# Fitting a minibinder to CopZ

The copper chaperone CopZ poses a problem of mixed chemistry. At the site considered here, lysines lie among nonpolar residues on a set of strands beside a helical stretch. Each lysine has a charged tip on a greasy stem, so what should a binder place against such a surface?

The target sequence is: MEKVMMKLSGMTCPSCLSKIEKAVGSLDGTDQIKVLFNAGKLKFTLDPDKTKTVDVKTAIEKMGYEVQEIKEKELN

The starting minibinder, 80 residues long, is: SKQAIADVADVVVFELPKEVIKSGKVDDDLITKTAKVAAENGVVPPDAGGSPEAAAKHPKFRKEVAEVLQPVLKEAAKES

Modelled complex:
Amino acid sequence: MEKVMMKLSGMTCPSCLSKIEKAVGSLDGTDQIKVLFNAGKLKFTLDPDKTKTVDVKTAIEKMGYEVQEIKEKELN
Amino acid sequence: SKQAIADVADVVVFELPKEVIKSGKVDDDLITKTAKVAAENGVVPPDAGGSPEAAAKHPKFRKEVAEVLQPVLKEAAKES
């Protein structure tokens, strides 16, 4: 399991939060999804055996948002 | 707002070493860093001066940041 933080551009309204949460949540192995709206960030946990971070990035970009920065750390 | 500070605190805590997260300690360095990041994100009260350096020194804002950091750090420790 990994924890991931992504910096997103284009999060300008509250409706973005639910759209992002739904899209990320539809991917296998994602959990603890939280849109940090006031910081322009998205965090979640990921099972790398089910979905790669790049696949989550691709899903977000297909929605029309830009992923500007990605940070990953291992959970224990 | 407290929610806006909490979002910033969550970003700052994400980057902390596991041992700092597990300690549960909200120290002056963590408060200072969080206050500066909050100001960079436009999340400061008007009377805190508006700059990262002024926000980091403002006693009332530092107290609010410390109060928000405690539950954020506690939640992060559960994930470790």

Nothing here is measured; all structures and outcomes are computed predictions. Mutations are always in the binder, and each variant is compared with the parent sequence, the best design so far.

## The first helix and the target's strands

In terms of binding, is F to W at position 14, in the first helix, an improvement or a regression?

Prediction: An improvement. Tryptophan keeps phenylalanine's contacts with target K3, V4, M5 and K71 and also rests against K73, while a backbone hydrogen bond shifts from K73 to K3. Binder E15 stops packing against target K71. The larger ring probably covers the lysine stems more fully, and W14 joins the parent sequence.

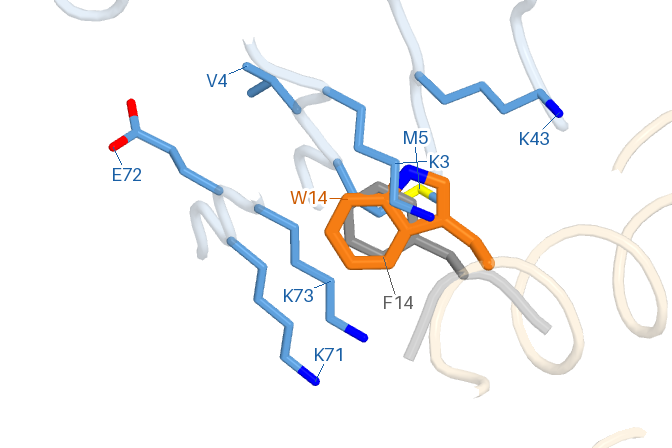
F to W at position 14, with the old side chain gray, the new one orange and target residues including K3, M5 and K73 blue. Each close-up shows one of several predicted models, with close polar atoms joined by dashes; the description keeps to bonds found in a majority of the models.

True or false: V to A at position 11, with W to D at position 14, strengthens binding.

Prediction: False; binding gets much weaker. In the parent sequence, V11 leans on target K41 and W14 covers the patch around target M5. The variant has no reliable placement. Both mutations remove nonpolar surface, but their effects cannot be separated here.

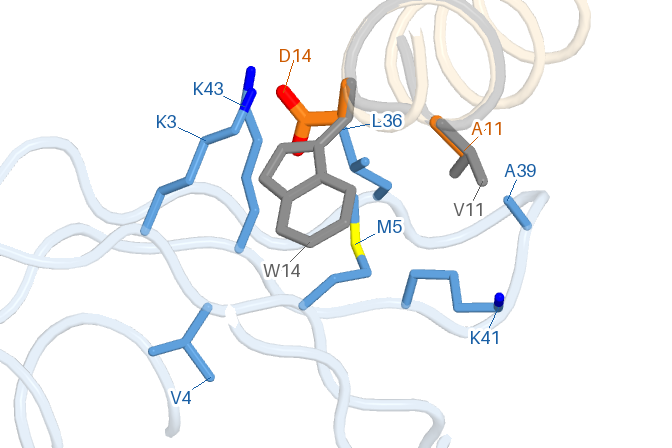
V to A at position 11 and W to D at position 14, overlaid on the parent pose near target M5 and K41.

Where does D to R at position 10, with E to D at position 79 in the fifth helix, stand relative to the parent sequence?

Prediction: Far behind. Binder D10 normally forms salt bridges with target K34 and K43 and touches L36, while binder E79 meets target Q32. No dependable complex emerges. Arginine may be repelled by the lysines, though the shorter acid at 79 could also contribute.

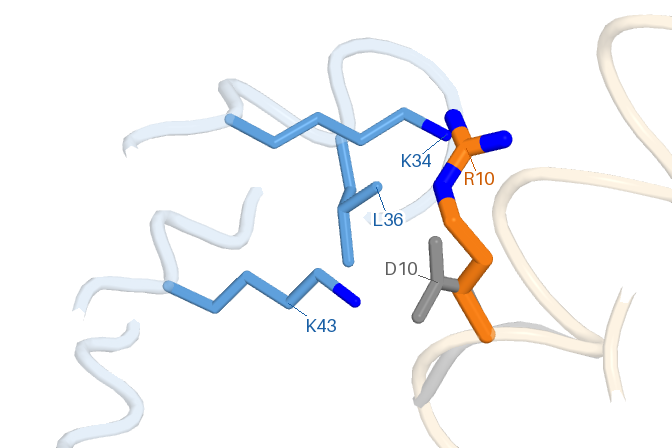
D to R at position 10, overlaid on the parent pose near target K34, L36 and K43.

Would D to N at position 10, with N to Q at position 41 in the third helix, bind better or worse?

Prediction: Much worse. Binder N10 still touches target L36, but a hydrogen bond to K43 replaces the salt bridges. Binder W14 also loses its hydrogen bond to target K3. Position 41 only grazes target N38 and A39 either way, making position 10 the likelier, though unproven, cause.

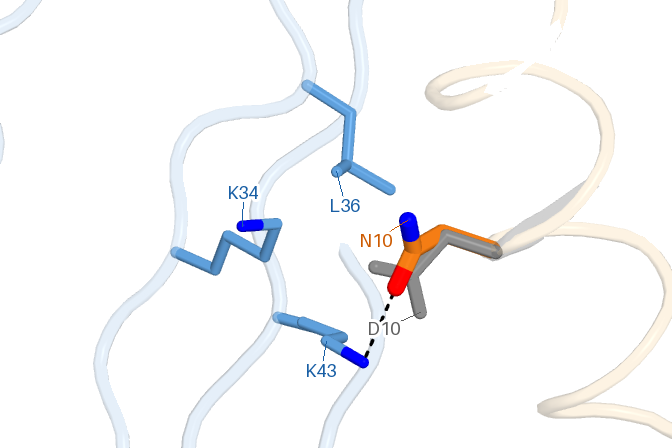
D to N at position 10, beside target K34, L36 and K43.

Is E to M at position 15, in the first helix, worth pursuing?

Prediction: No, it binds far worse. Methionine keeps the backbone hydrogen bond to target K73 and lies against that residue, but forfeits the salt bridge to K71. Nearby contacts shift too, with binder W14 leaving target V4 and M5 for Q32 and F44. Glutamate may help hold the helix in register.

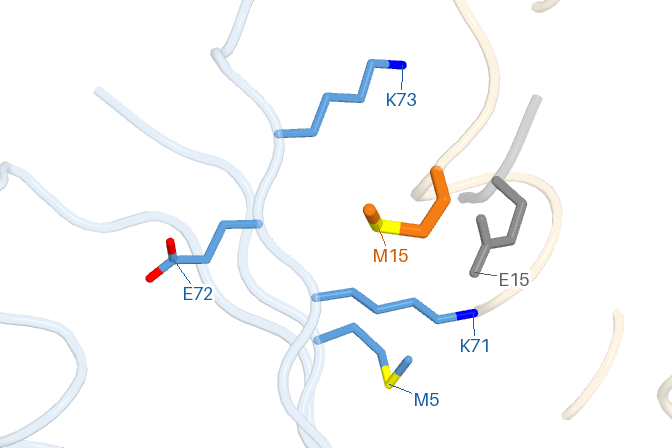
E to M at position 15, beside target K71 and K73.

## The rim and the center

Is Q to Y at position 3, early in the first helix, harmful or helpful?

Prediction: Very harmful, apparently. Glutamine only brushes target N38, whereas tyrosine lies against K34, V35 and L36 and hydrogen-bonds to the V35 backbone. Binder E79 loses contact with target Q32. These contacts do not readily explain so large a decline.

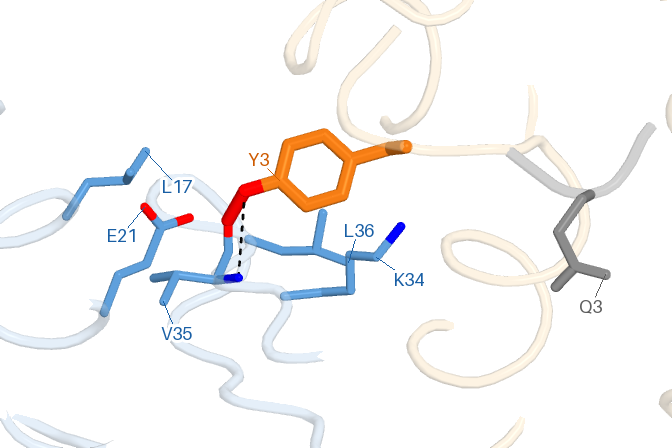
Q to Y at position 3, near target K34, V35 and L36, with the old binder overlaid on the new pose.

Is W to D at position 14, on its own, an improvement or a regression?

Prediction: A large regression. The model cannot place this binder with confidence. Although target K3, K71 and K73 offer positive charge, a small acid presumably cannot replace a ring spread across their stems and over V4 and M5.

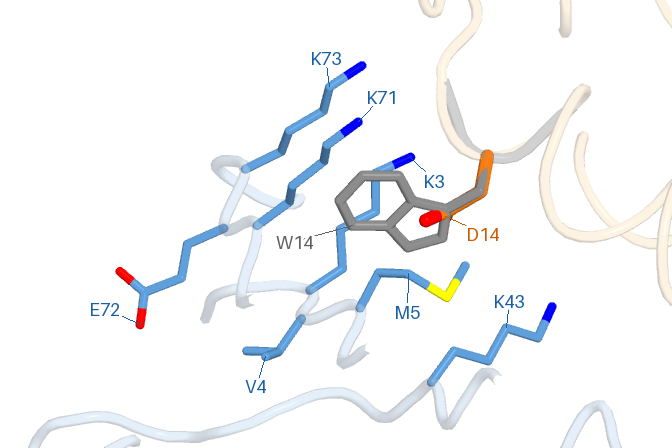
W to D at position 14, overlaid on the parent pose near target K3, V4 and M5.

True or false: W to D at position 14 strengthens binding when joined by H to D at loop position 58.

Prediction: False; binding is far weaker. Binder H58 has no lasting target contact to begin with, and the variant finds no convincing pose. Losing the ring is probably explanation enough.

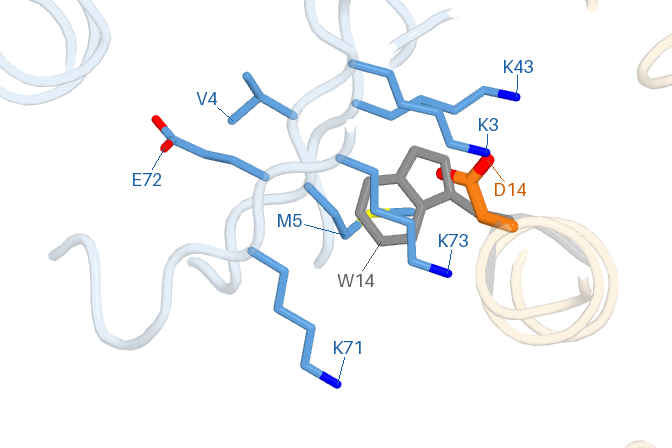
W to D at position 14, overlaid on the parent pose near target M5, K71 and K73.

Where does E to S at position 79 stand against the parent sequence?

Prediction: About level. Glutamate rests against target Q32, which the shorter serine scarcely reaches. That contact seems to contribute little, and the parent sequence keeps E79.

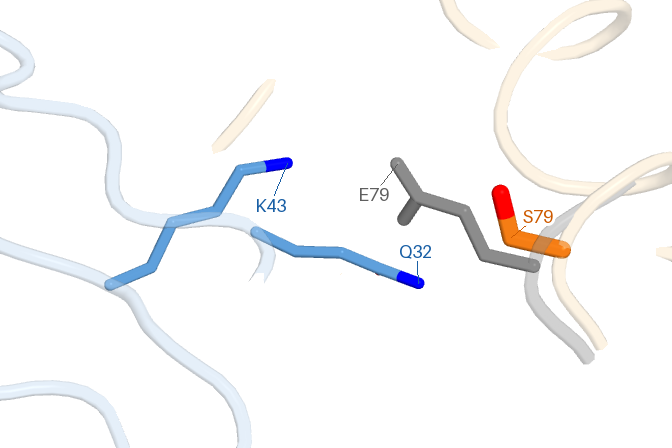
E to S at position 79, beside target Q32 and K43.

## The target's helical stretch and its neighbors

Would D to T at position 7, in the first helix, bind better or worse?

Prediction: Far worse. Binder D7 nestles against target L36 and N38, hydrogen-bonding to the F37 and N38 backbone and to the N38 side chain. Threonine yields no trustworthy pose. A carboxylate suits backbone NH groups, and a lone hydroxyl probably cannot reproduce this network.

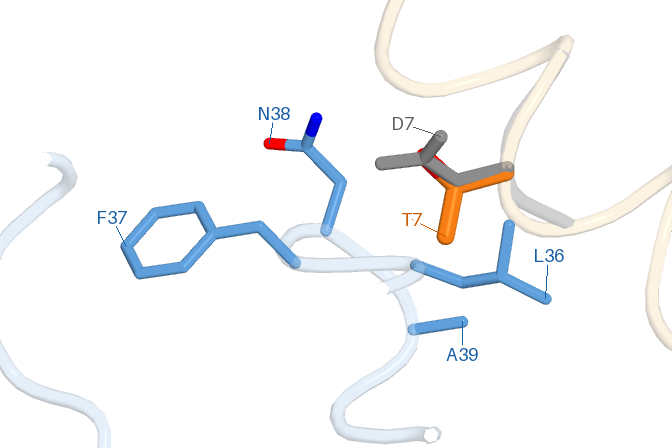
D to T at position 7, overlaid on the parent pose near target L36, F37 and N38.

Is A to E at position 4, with W to D at position 14, worth pursuing?

Prediction: No, it binds much worse. Binder A4, in the first helix, ordinarily touches target N38, but the variant's placement is uncertain. Since aspartate at 14 is very damaging alone, this says little about position 4.

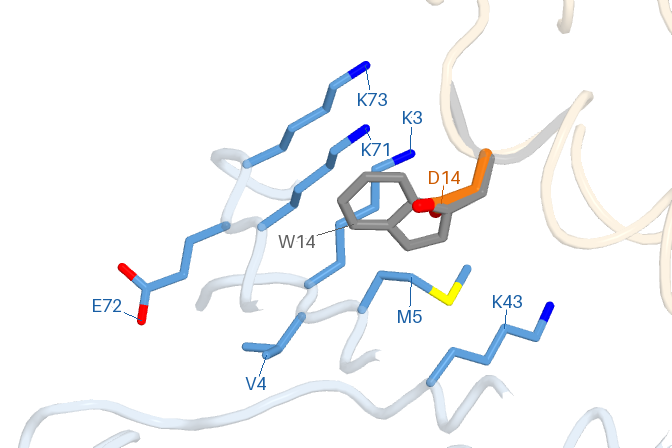
W to D at position 14, overlaid on the parent pose near target K3, M5 and K71.

Is D to M at position 7, with E to Y at position 15, harmful or helpful?

Prediction: Very harmful, apparently. The mutations remove the acids that engage target F37, N38 and K71, and no clear binding arrangement remains. Either loss might be responsible.

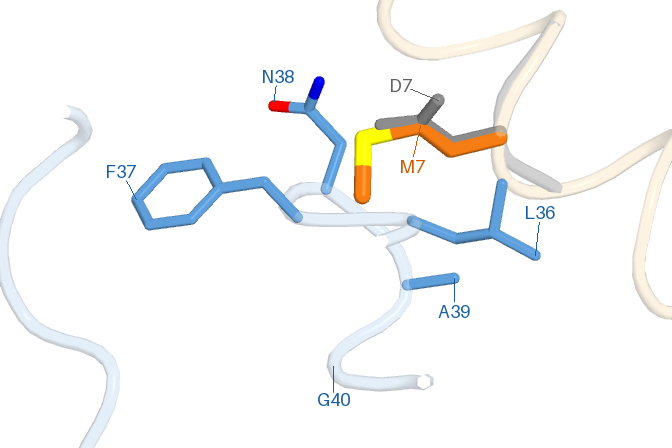
D to M at position 7, overlaid on the parent pose near target F37 and N38.

Is D to W at position 10, with S to Q at position 80, the binder's last residue, an improvement or a regression?

Prediction: An improvement. Tryptophan gives up aspartate's salt bridges and lies across target K34, L36 and K43, while binder E79 gains a salt bridge to target K43. Binder Q80 skims target K3 and L75, where serine has no steady contact. Position 10 evidently need not be acidic: broad packing and the new charge pair may compensate, although neither mutation is tested alone. Both enter the parent sequence.

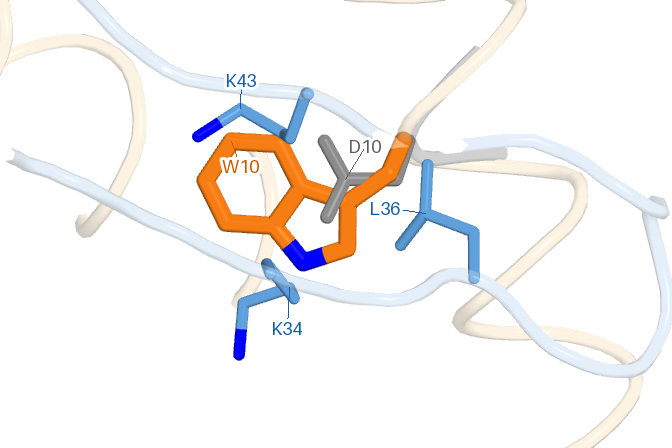
D to W at position 10, beside target K34, L36 and K43.

## Polar contacts on either flank

True or false: E to D at position 15 strengthens binding.

Prediction: False; binding gets far weaker. Binder E15 now forms salt bridges with both target K71 and K73, alongside its backbone hydrogen bond to K73. Aspartate keeps the charge but gives no reliable pose, suggesting that reach matters too.

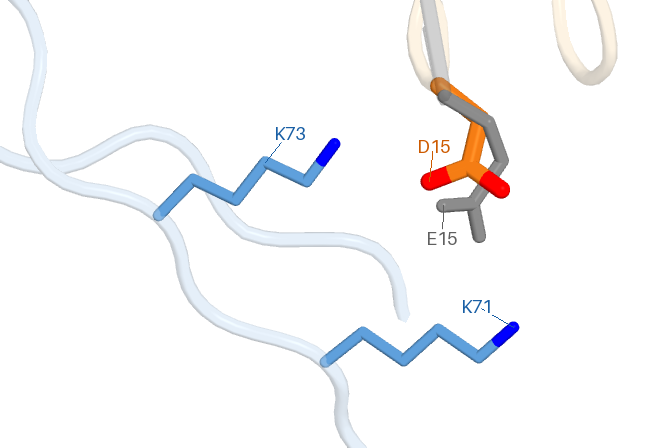
E to D at position 15, overlaid on the parent pose near target K71 and K73.

Where does D to Y at position 7 stand relative to the parent sequence?

Prediction: Far behind. No credible complex is found. A bulky, neutral ring seems a poor substitute for the compact acid that hydrogen-bonds to target F37 and N38.

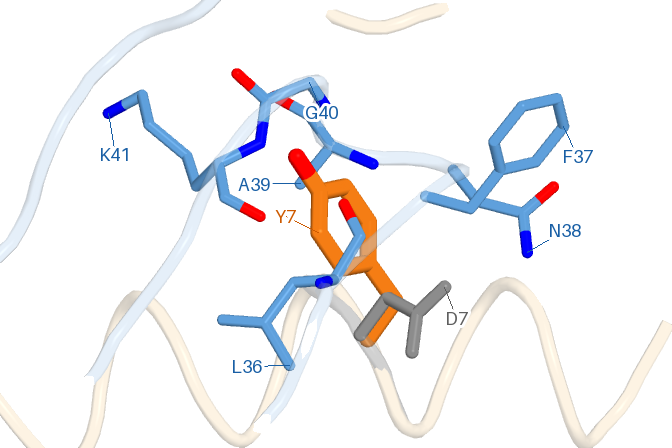
D to Y at position 7, overlaid on the parent pose near target L36, F37 and N38.

Would E to Q at position 15 bind better or worse?

Prediction: Much worse. Glutamine has glutamate's length but cannot form salt bridges with target K71 and K73, and the pose becomes uncertain. Together with the methionine and aspartate variants, this suggests that both charge and length are needed.

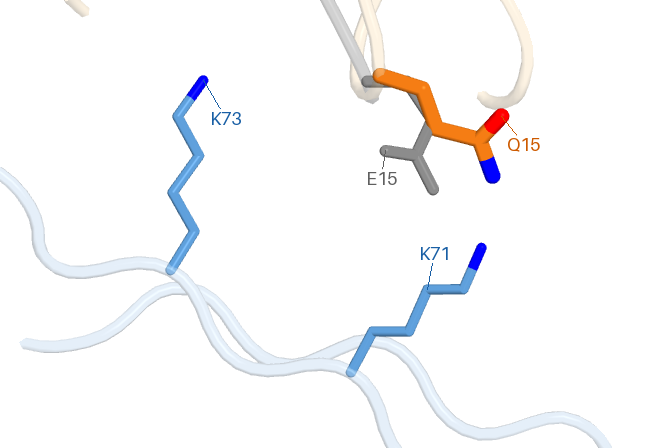
E to Q at position 15, beside target K71 and K73.

Is W to D at position 14, with E to D at position 15, worth pursuing?

Prediction: No, it binds far worse. The variant loses the ring over target M5, shortens the acid that reaches K71 and K73, and cannot be placed reliably. Each mutation is also damaging alone.

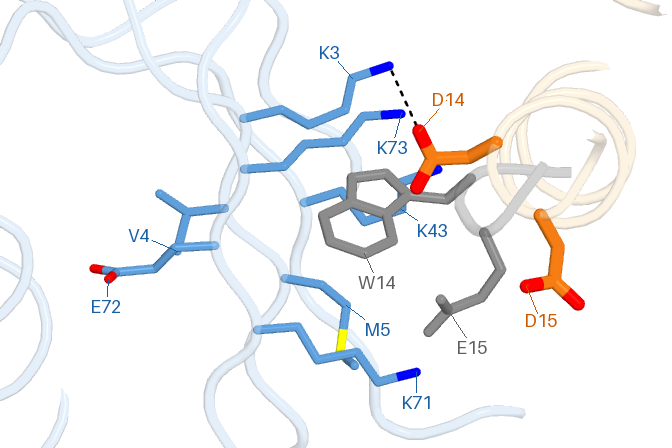
W to D at position 14 and E to D at position 15, near target M5, K71 and K73.

Is K to R at position 18, in the second helix, harmful or helpful?

Prediction: Neither, apparently. Lysine hardly meets target N76, whereas arginine rests against it and hydrogen-bonds to its backbone. A contact with the target's last residue, which may be mobile, seems to add little. The parent sequence keeps K18.

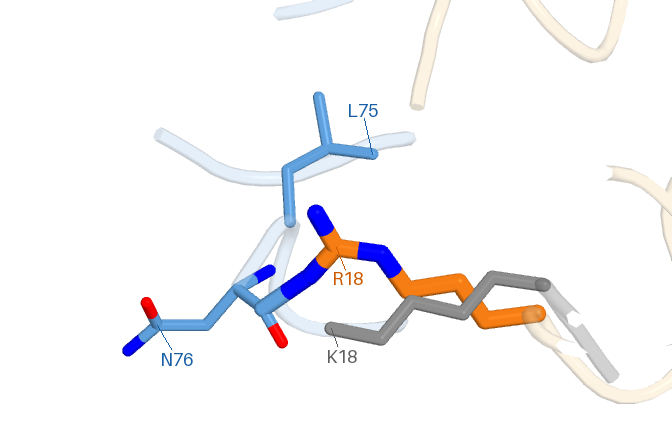
K to R at position 18, beside target L75 and N76.

## The whole interface

The best design carries F to W at position 14, D to W at position 10 and S to Q at position 80. It is predicted to bind far better than the starting design, with a confidently modelled interface.

Its sequence is: SKQAIADVAWVVVWELPKEVIKSGKVDDDLITKTAKVAAENGVVPPDAGGSPEAAAKHPKFRKEVAEVLQPVLKEAAKEQ

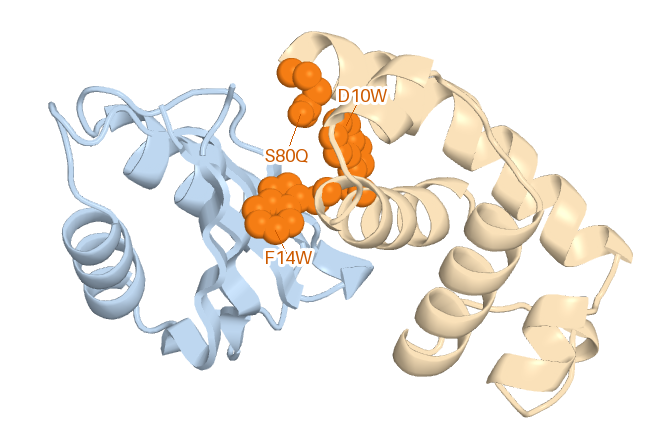
The final complex, with the target pale blue, the binder pale orange and side chains that differ from the start as orange spheres.

The predictions favor a first helix that combines broad rings with precisely placed acids. Binder W14 covers target V4, M5 and the surrounding lysines, and binder W10, favored in company with Q80, covers target K34, L36 and K43. On the flanks, position 7 calls for aspartate against target F37 and N38, and position 15 for glutamate reaching target K71 and K73. Binder A4, V11 and E79 add contacts with target N38, K41 and K43, respectively.

The predictions argue against replacing D7, shortening or neutralizing E15, placing tyrosine at position 3, or trading W14 for aspartate. Nearby lysines do not always call for an acid, and extra contacts do not guarantee better predicted binding.